How does an antibody grip a surface crowded with arginines? The site on this target, an AlpA family transcriptional regulator from Actinomycetes, mixes their long, positively charged side chains with glutamines and small nonpolar patches. A binder must pay for stripping water from these polar groups while also fitting the shape between them.

Target sequence: MSEFGEFVGGAEIGRLFGISRQRVYQLTSRADFPEPVAQLAMGNVWRTEDVRGWARNHGRAMPGDDPV

Starting antibody Fv: VH: QVHLVQSGAEVKEPGSSVTVSCKASGGSISDFAWSWVRQAPGQGLEWMGGIVPDYDTETSAQRFQGRVTFTADESTTTVYMDLSSLRSDDTAVYYCARELELNPEEYPTVSSFGFGSWGQGTLVTVSS VL: EIVMTQSPATLSLSSGERATLSCRASRSIESDLAWYQQKPGQAPRLLIYDASTRATGFSARFAGSGSGTEFTLTISSLQSEDSAIYYCQQDFSKPYVTFGQGTKVEIK

The predicted pose of the binder on its target:
Amino acid sequence: MSEFGEFVGGAEIGRLFGISRQRVYQLTSRADFPEPVAQLAMGNVWRTEDVRGWARNHGRAMPGDDPV
Amino acid sequence: QVHLVQSGAEVKEPGSSVTVSCKASGGSISDFAWSWVRQAPGQGLEWMGGIVPDYDTETSAQRFQGRVTFTADESTTTVYMDLSSLRSDDTAVYYCARELELNPEEYPTVSSFGFGSWGQGTLVTVSS
Amino acid sequence: EIVMTQSPATLSLSSGERATLSCRASRSIESDLAWYQQKPGQAPRLLIYDASTRATGFSARFAGSGSGTEFTLTISSLQSEDSAIYYCQQDFSKPYVTFGQGTKVEIK
């Protein structure tokens, strides 16, 4: 969280989850992944808390989350 | 298709450190996650952790935290594992592995794709 | 940590028989399961990903199934080259990975 603002793109999601660029493309293509808040020529933009909320609902560890 | 070639076998004293290298040929090491998996004699596979070279993000399995470091060198297309404070139960074959490369058509429907490429393994023996 | 438990430890069968290998997860992993084949002296080889998708180079005799916590690998007509140890592996809590302890398949 501390390295990320209110919004994230694909590269930020990769850093947030500790996953590869291929995995980011795979993950953000899923029907259950949050809708982007903007679609720019340089890529999609998501709200950081939507991505964190999605991760929590899918049992996924994220930087800054409690390890339990 | 990427080919992973690991460094040669090593014999180590307790308390020392080892570095195992994994050179990828047939492509860059970007875009993919890389993992290290070890296998003690007669035992199963144990995931140690890995690195995402694009973001220089490394993750370690809890039992290796503080003892293992993962690095990558894009200019030589090589990933590395460094294990310190070696003890006899670290004797194992150490494998590097890369996640399977998916066809983009699979992205919406595939959620797990495993390790598609594996190095040949590096035997590290820690003398007792 | 998500614990993967395989059964049986060893499966000893005759050529041509149907082998059934089980893998159980300590919590739901949806379909985030892979199977690997490992022959003596060799690296593991990816066999099944996403629970049921067969990797390139493996016969249709191999089939993966299951979701949630219970998964099965079936070898429909066991052949001598199928003698190996088979591991299941989850990656549900990416980037974290755990393997099952393995099932050894051997030909009588």

Binder residues are marked HC (heavy chain) or LC (light chain), unmarked residues belong to the target, and numbering is sequential along each chain. All structures and binding effects here are computed, and none is an experimental finding.

At the start, HC CDR-H2 lies against A11, G14, R15, I19 and R21, HC CDR-H3 covers the helix from Q22 to Q26, and the LC meets R23 and the loop around R60. This design is the first lead, and each variant is built from and compared with the current lead.

## Variant 1

Does HC Y55D + HC V110N + LC D91Y attach to the target better than the starting design?

Prediction: No, far less well. The substitutions remove a ring resting on A11, G14 and R15, alter a residue whose backbone bonds to Q26, and take away a salt-bridge partner of R23. The model cannot place this variant reliably, so the cause stays open.

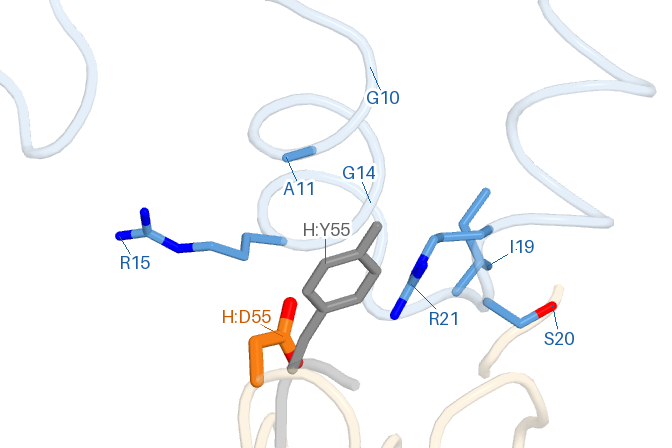
HC Y55D near target A11, G14 and R15, with the old side chain gray, the new one orange and target residues blue. The close-ups each come from a single predicted structure, whose polar contacts are dashed; only those that persist from model to model count as bonds in the text.

## Variant 2

Would LC D91W + LC F92D make the binder better?

Prediction: Probably not; it looks worse. In CDR-L3, LC W91 finds no stable contact to replace the salt bridge with R23, and LC D92 loses the backbone hydrogen bond to R60. Apparently an acid is not useful merely because an arginine is nearby.

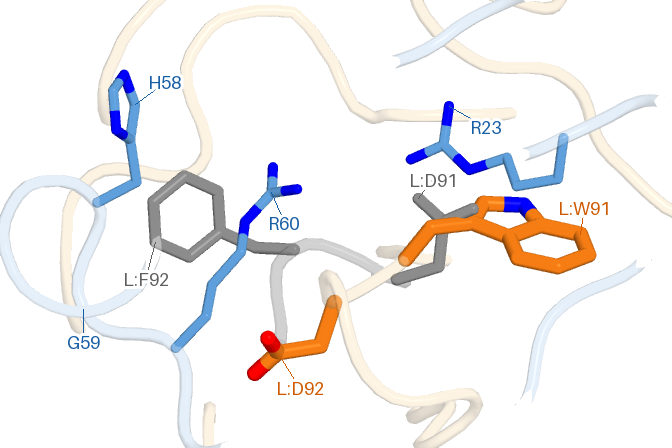
LC F92D + LC D91W with target R23, H58, G59 and R60.

## Variant 3

What would you expect HC D54N + HC Y55E + HC T57S to do to binding strength?

Prediction: Probably weaken it. Neutral HC N54 gives up the salt bridge to R21. HC E55 still lies against G14 and R15 but misses A11, while HC position 57 remains marginal. The lost charge pair is a plausible cause, though not an isolated one.

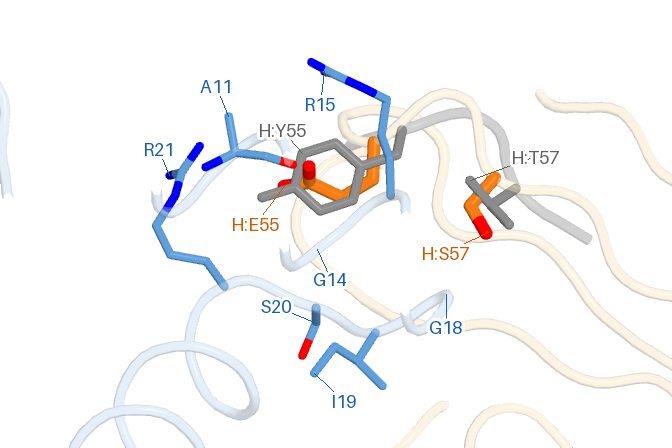
HC Y55E + HC T57S with target A11, G14, R15 and G18.

## Variant 4

Up, down or flat: where does HC Y55R + HC L102I + HC F113H take binding?

Prediction: Down. HC R55 hydrogen-bonds to the I19 backbone, and HC H113 to Q22 and Q26. However, HC I102 stops packing against Q22, and the bridge from HC D54 to R21 disappears. Placing another positive charge beside R15 and R21 may cost more than the new bonds return.

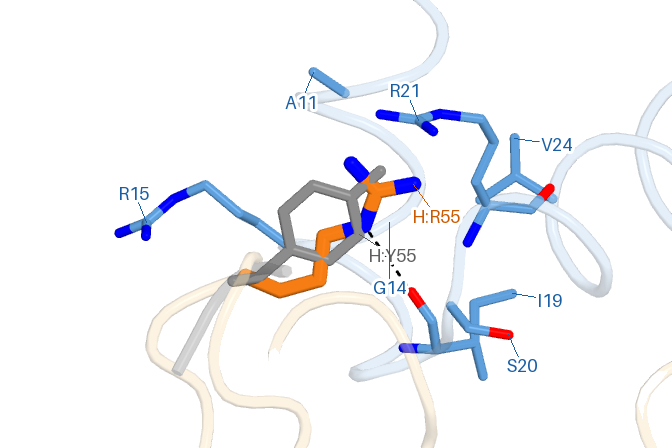
HC Y55R with target G14, R15, I19 and R21.

## Variant 5

With HC L102A + LC Y96Q, does the binder hold the target better?

Prediction: No, about as before. HC A102 loses side-chain packing on Q22 but keeps its backbone hydrogen bond, which needs no leucine. LC Q96 lets go of A61. Either these contacts are dispensable here or new packing elsewhere compensates.

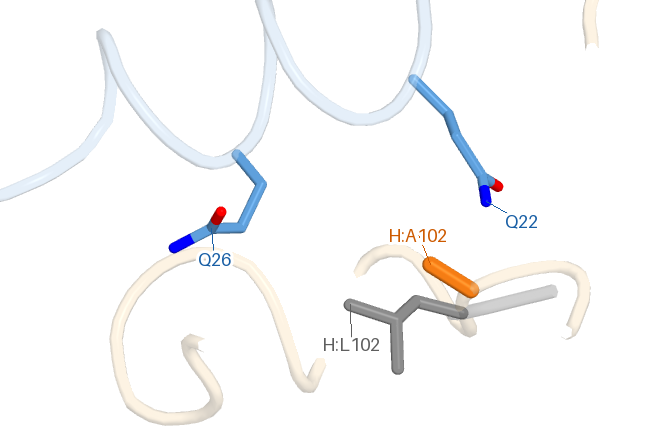
HC L102A with target Q22 and Q26.

## Variant 6

Is HC L100F + HC P108S + LC K94A an improvement?

Prediction: Probably, yes, and it becomes the current lead with all three substitutions. LC K94 holds a positive charge close to R23 and R60; alanine removes it while still packing on R23, which now bridges to HC E99. HC F100 keeps the backbone bond to Q22, and HC S108 only grazes S29. Relief of repulsion is the likeliest explanation, but it is not tested alone.

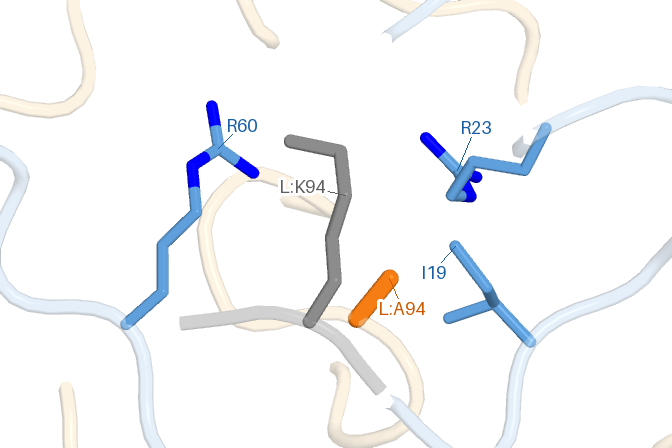
LC K94A with target I19, R23 and R60.

## Variant 7

How should HC F113R + LC R27Y + LC F92S affect the strength of binding?

Prediction: It probably weakens it greatly. HC R113 makes no lasting contact where phenylalanine packs against R23 and Q26. LC Y27 loses a faint contact with H58 and G59, while LC S92 retains the backbone bond to R60. Repulsion between the new arginine and R23 is a reasonable suspect.

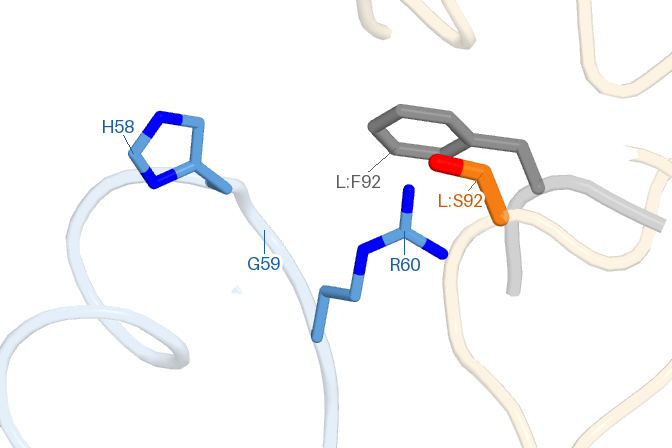
LC F92S with target H58, G59 and R60.

## Variant 8

Does binding go up, go down or stay flat with HC F100L + HC Y107W + LC D32E?

Prediction: Up, and all three pass into the new lead. HC L100 returns with its backbone bond intact. In CDR-H3, the larger ring of HC W107 covers Q22 as well as Y25. In CDR-L1, aspartate only brushes R60, whereas LC E32, one carbon longer, bridges both R23 and R60. Broader packing and longer reach may both contribute.

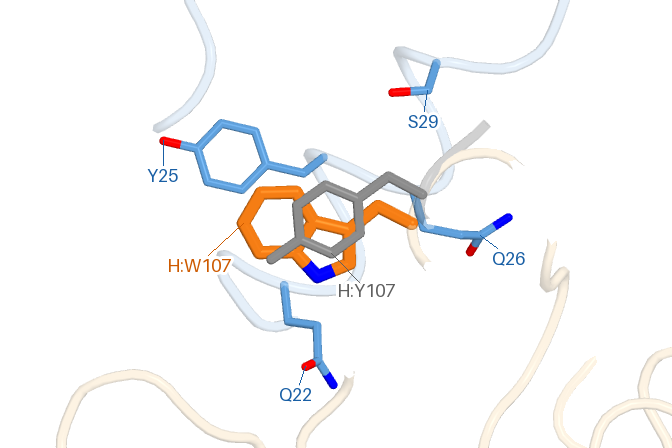
HC Y107W with target Q22, Y25, Q26 and S29.

## Variant 9

After HC D31R + HC Y55D, does the binder attach more firmly?

Prediction: No, much as before, so neither is kept. In CDR-H1, HC R31 turns a glancing contact into packing on R21. HC D55 retains only R15 from the tyrosine's broad footprint. The contacts do not explain why this costs so little, but the tyrosine appears replaceable in this setting.

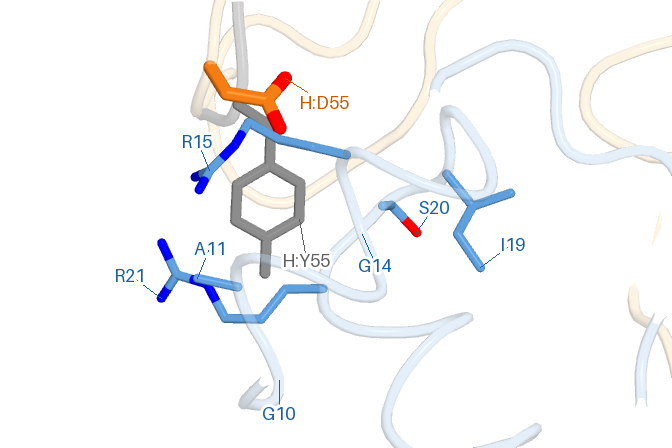
HC Y55D with target A11, G14, R15, S20 and R21.

## Variant 10

Would the binder benefit from HC S112T + LC E30D + LC D91E?

Prediction: Probably not; it looks unchanged. LC E91 preserves the bridge to R23, and the shorter LC D30 keeps R30 but loses R60. HC T112, like serine, hardly meets R23. With every charge conserved, these acids seem to tolerate a change of length.

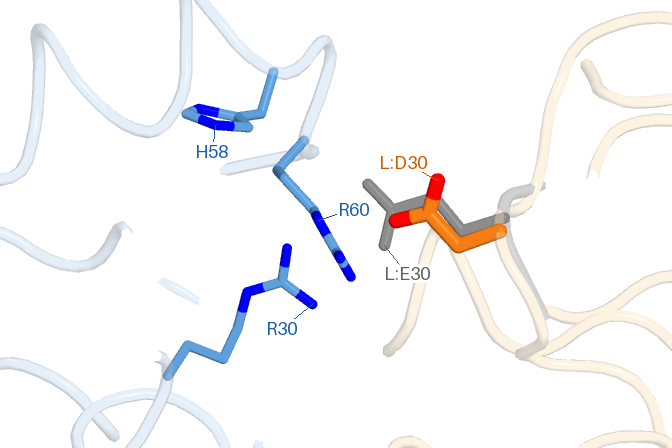
LC E30D with target R30, H58 and R60.

## Variant 11

What, if anything, should HC D54E + HC F113V do to binding?

Prediction: Probably strengthen it, and the pair joins the current lead. HC E54 maintains the bridge to R21, while HC V113 largely withdraws from the phenylalanine's packing on Q22 and R23. HC W107 gains packing on R21 and a hydrogen bond to Q22, and HC Y55 reaches I19. The benefit may therefore come from neighbours settling into a better fit.

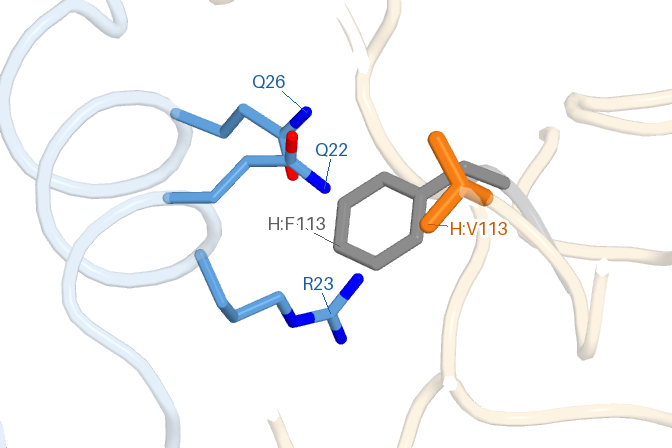
HC F113V with target Q22, R23 and Q26.

## Variant 12

Which way does HC D31E + HC E54K + LC Y96T move binding: up, down or neither?

Prediction: Sharply down. HC K54 puts a positive charge where an acid pairs with R21, and the contact vanishes. LC T96 loses A61 and P63, while HC E31 stays peripheral. Charge reversal is the natural suspect, consistent with the neutral asparagine in variant 3 also losing this bridge.

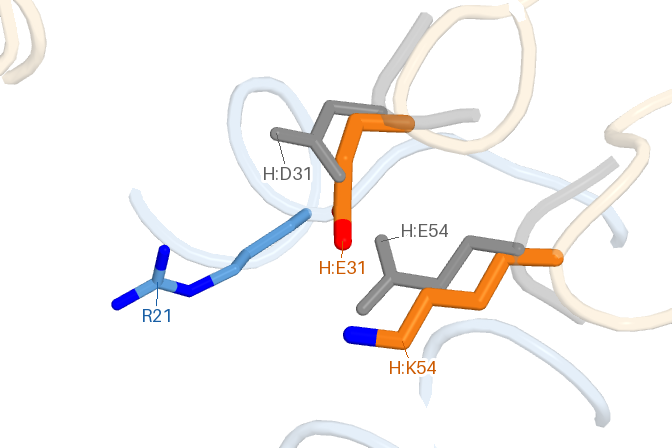
HC D31E + HC E54K with target R21.

## Variant 13

Does HC V52I + HC W107P + HC S112T give a better grip on the target?

Prediction: No, a poorer one. HC I52 adds G18 to its packing on I19 and S20, and HC T112 stays at the margin. HC P107 loses all the tryptophan's contacts with R21, Q22, Y25 and Q26. Proline offers neither a broad ring face nor a hydrogen-bond donor, which probably outweighs the added packing.

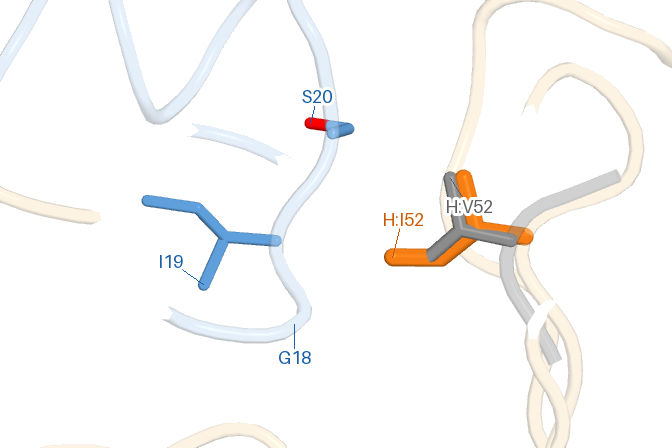
HC V52I with target G18, I19 and S20.

## Variant 14

Would HC S112E + LC A94V improve the binder?

Prediction: Probably not; it looks worse. HC E112 forms no salt bridge despite lying near R23. LC V94 packs against F17 and I19, which alanine only skims, but LC Y96 loses P63. The contacts give no clear reason; an unpaired acid or a displaced CDR-L3 could be responsible.

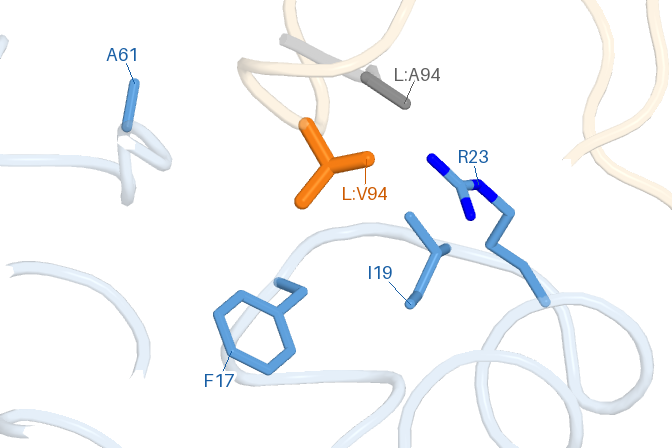
LC A94V with target F17, I19, R23 and A61.

## Variant 15

What effect on binding would you expect from HC A33S + HC S108G + LC E32D?

Prediction: Probably a large loss. HC S33 remains at the fringe of S20, and HC G108 gives up packing on Y25. LC D32 keeps R23 but trades R60 for R30, while LC E30 also loses R60 and sits near the target's negatively charged D32. Disrupted charge pairing and a more flexible CDR-H3 may add up.

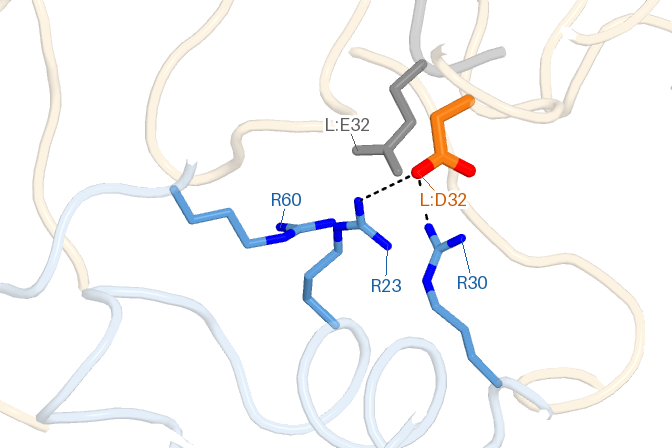
LC E32D with target R23, R30 and R60.

## Variant 16

Up, down or flat: how does HC W107Y + LC E32D affect binding?

Prediction: Down. HC Y107 still packs on Q22 and Y25 but loses R21 and the hydrogen bonds to Q22 and Q26. This time LC D32 bridges both R23 and R60, so aspartate can reach them. That points toward the lost tryptophan, although the two effects are not separated.

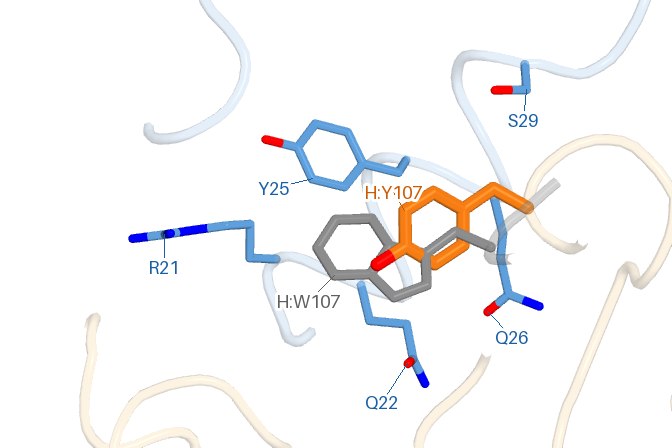
HC W107Y with target R21, Q22, Y25 and Q26.

## What this target wants

The best design is variant 11, predicted to bind far better than the start through a confidently modelled interface. It carries HC D54E + HC Y107W + HC P108S + HC F113V + LC D32E + LC K94A.

Final design: VH: QVHLVQSGAEVKEPGSSVTVSCKASGGSISDFAWSWVRQAPGQGLEWMGGIVPEYDTETSAQRFQGRVTFTADESTTTVYMDLSSLRSDDTAVYYCARELELNPEEWSTVSSVGFGSWGQGTLVTVSS VL: EIVMTQSPATLSLSSGERATLSCRASRSIESELAWYQQKPGQAPRLLIYDASTRATGFSARFAGSGSGTEFTLTISSLQSEDSAIYYCQQDFSAPYVTFGQGTKVEIK

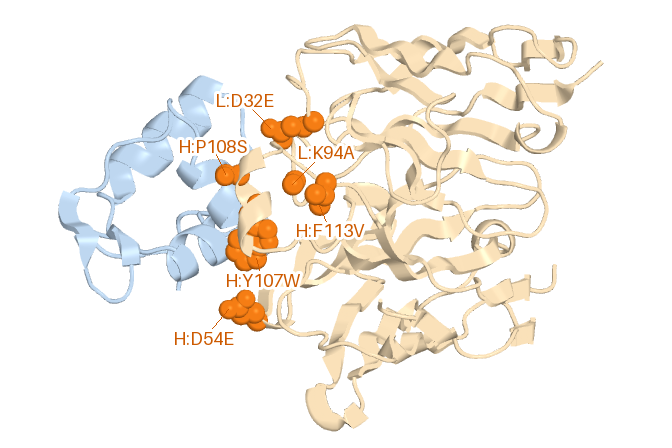
The final complex, with the target pale blue, the binder pale orange and side chains that differ from the start as orange spheres.

The predictions favor acids placed where they can pair with arginines: HC E54 with R21, LC D91 or E91 with R23, LC E32 with R23 and R60, and LC E30 with R30 and R60. They also favor tryptophan at HC 107, spanning R21, Q22 and Y25, with serine beside it at HC 108. Small, uncharged side chains appear to suit LC 94 and HC 113.

HC E99 and the backbone of HC 100 and 102 supply hydrogen bonds to Q22, with some freedom of side chain at the latter two. HC Y55 and LC Y96 add packing, though each is replaced in one variant without a predicted net loss.

The predictions argue against removing the acids at HC 54 and LC 91, shrinking HC 107, or placing positive charge at HC 54, HC 55, HC 113 or LC 94. Because every variant combines substitutions, these preferences remain inferences about individual positions.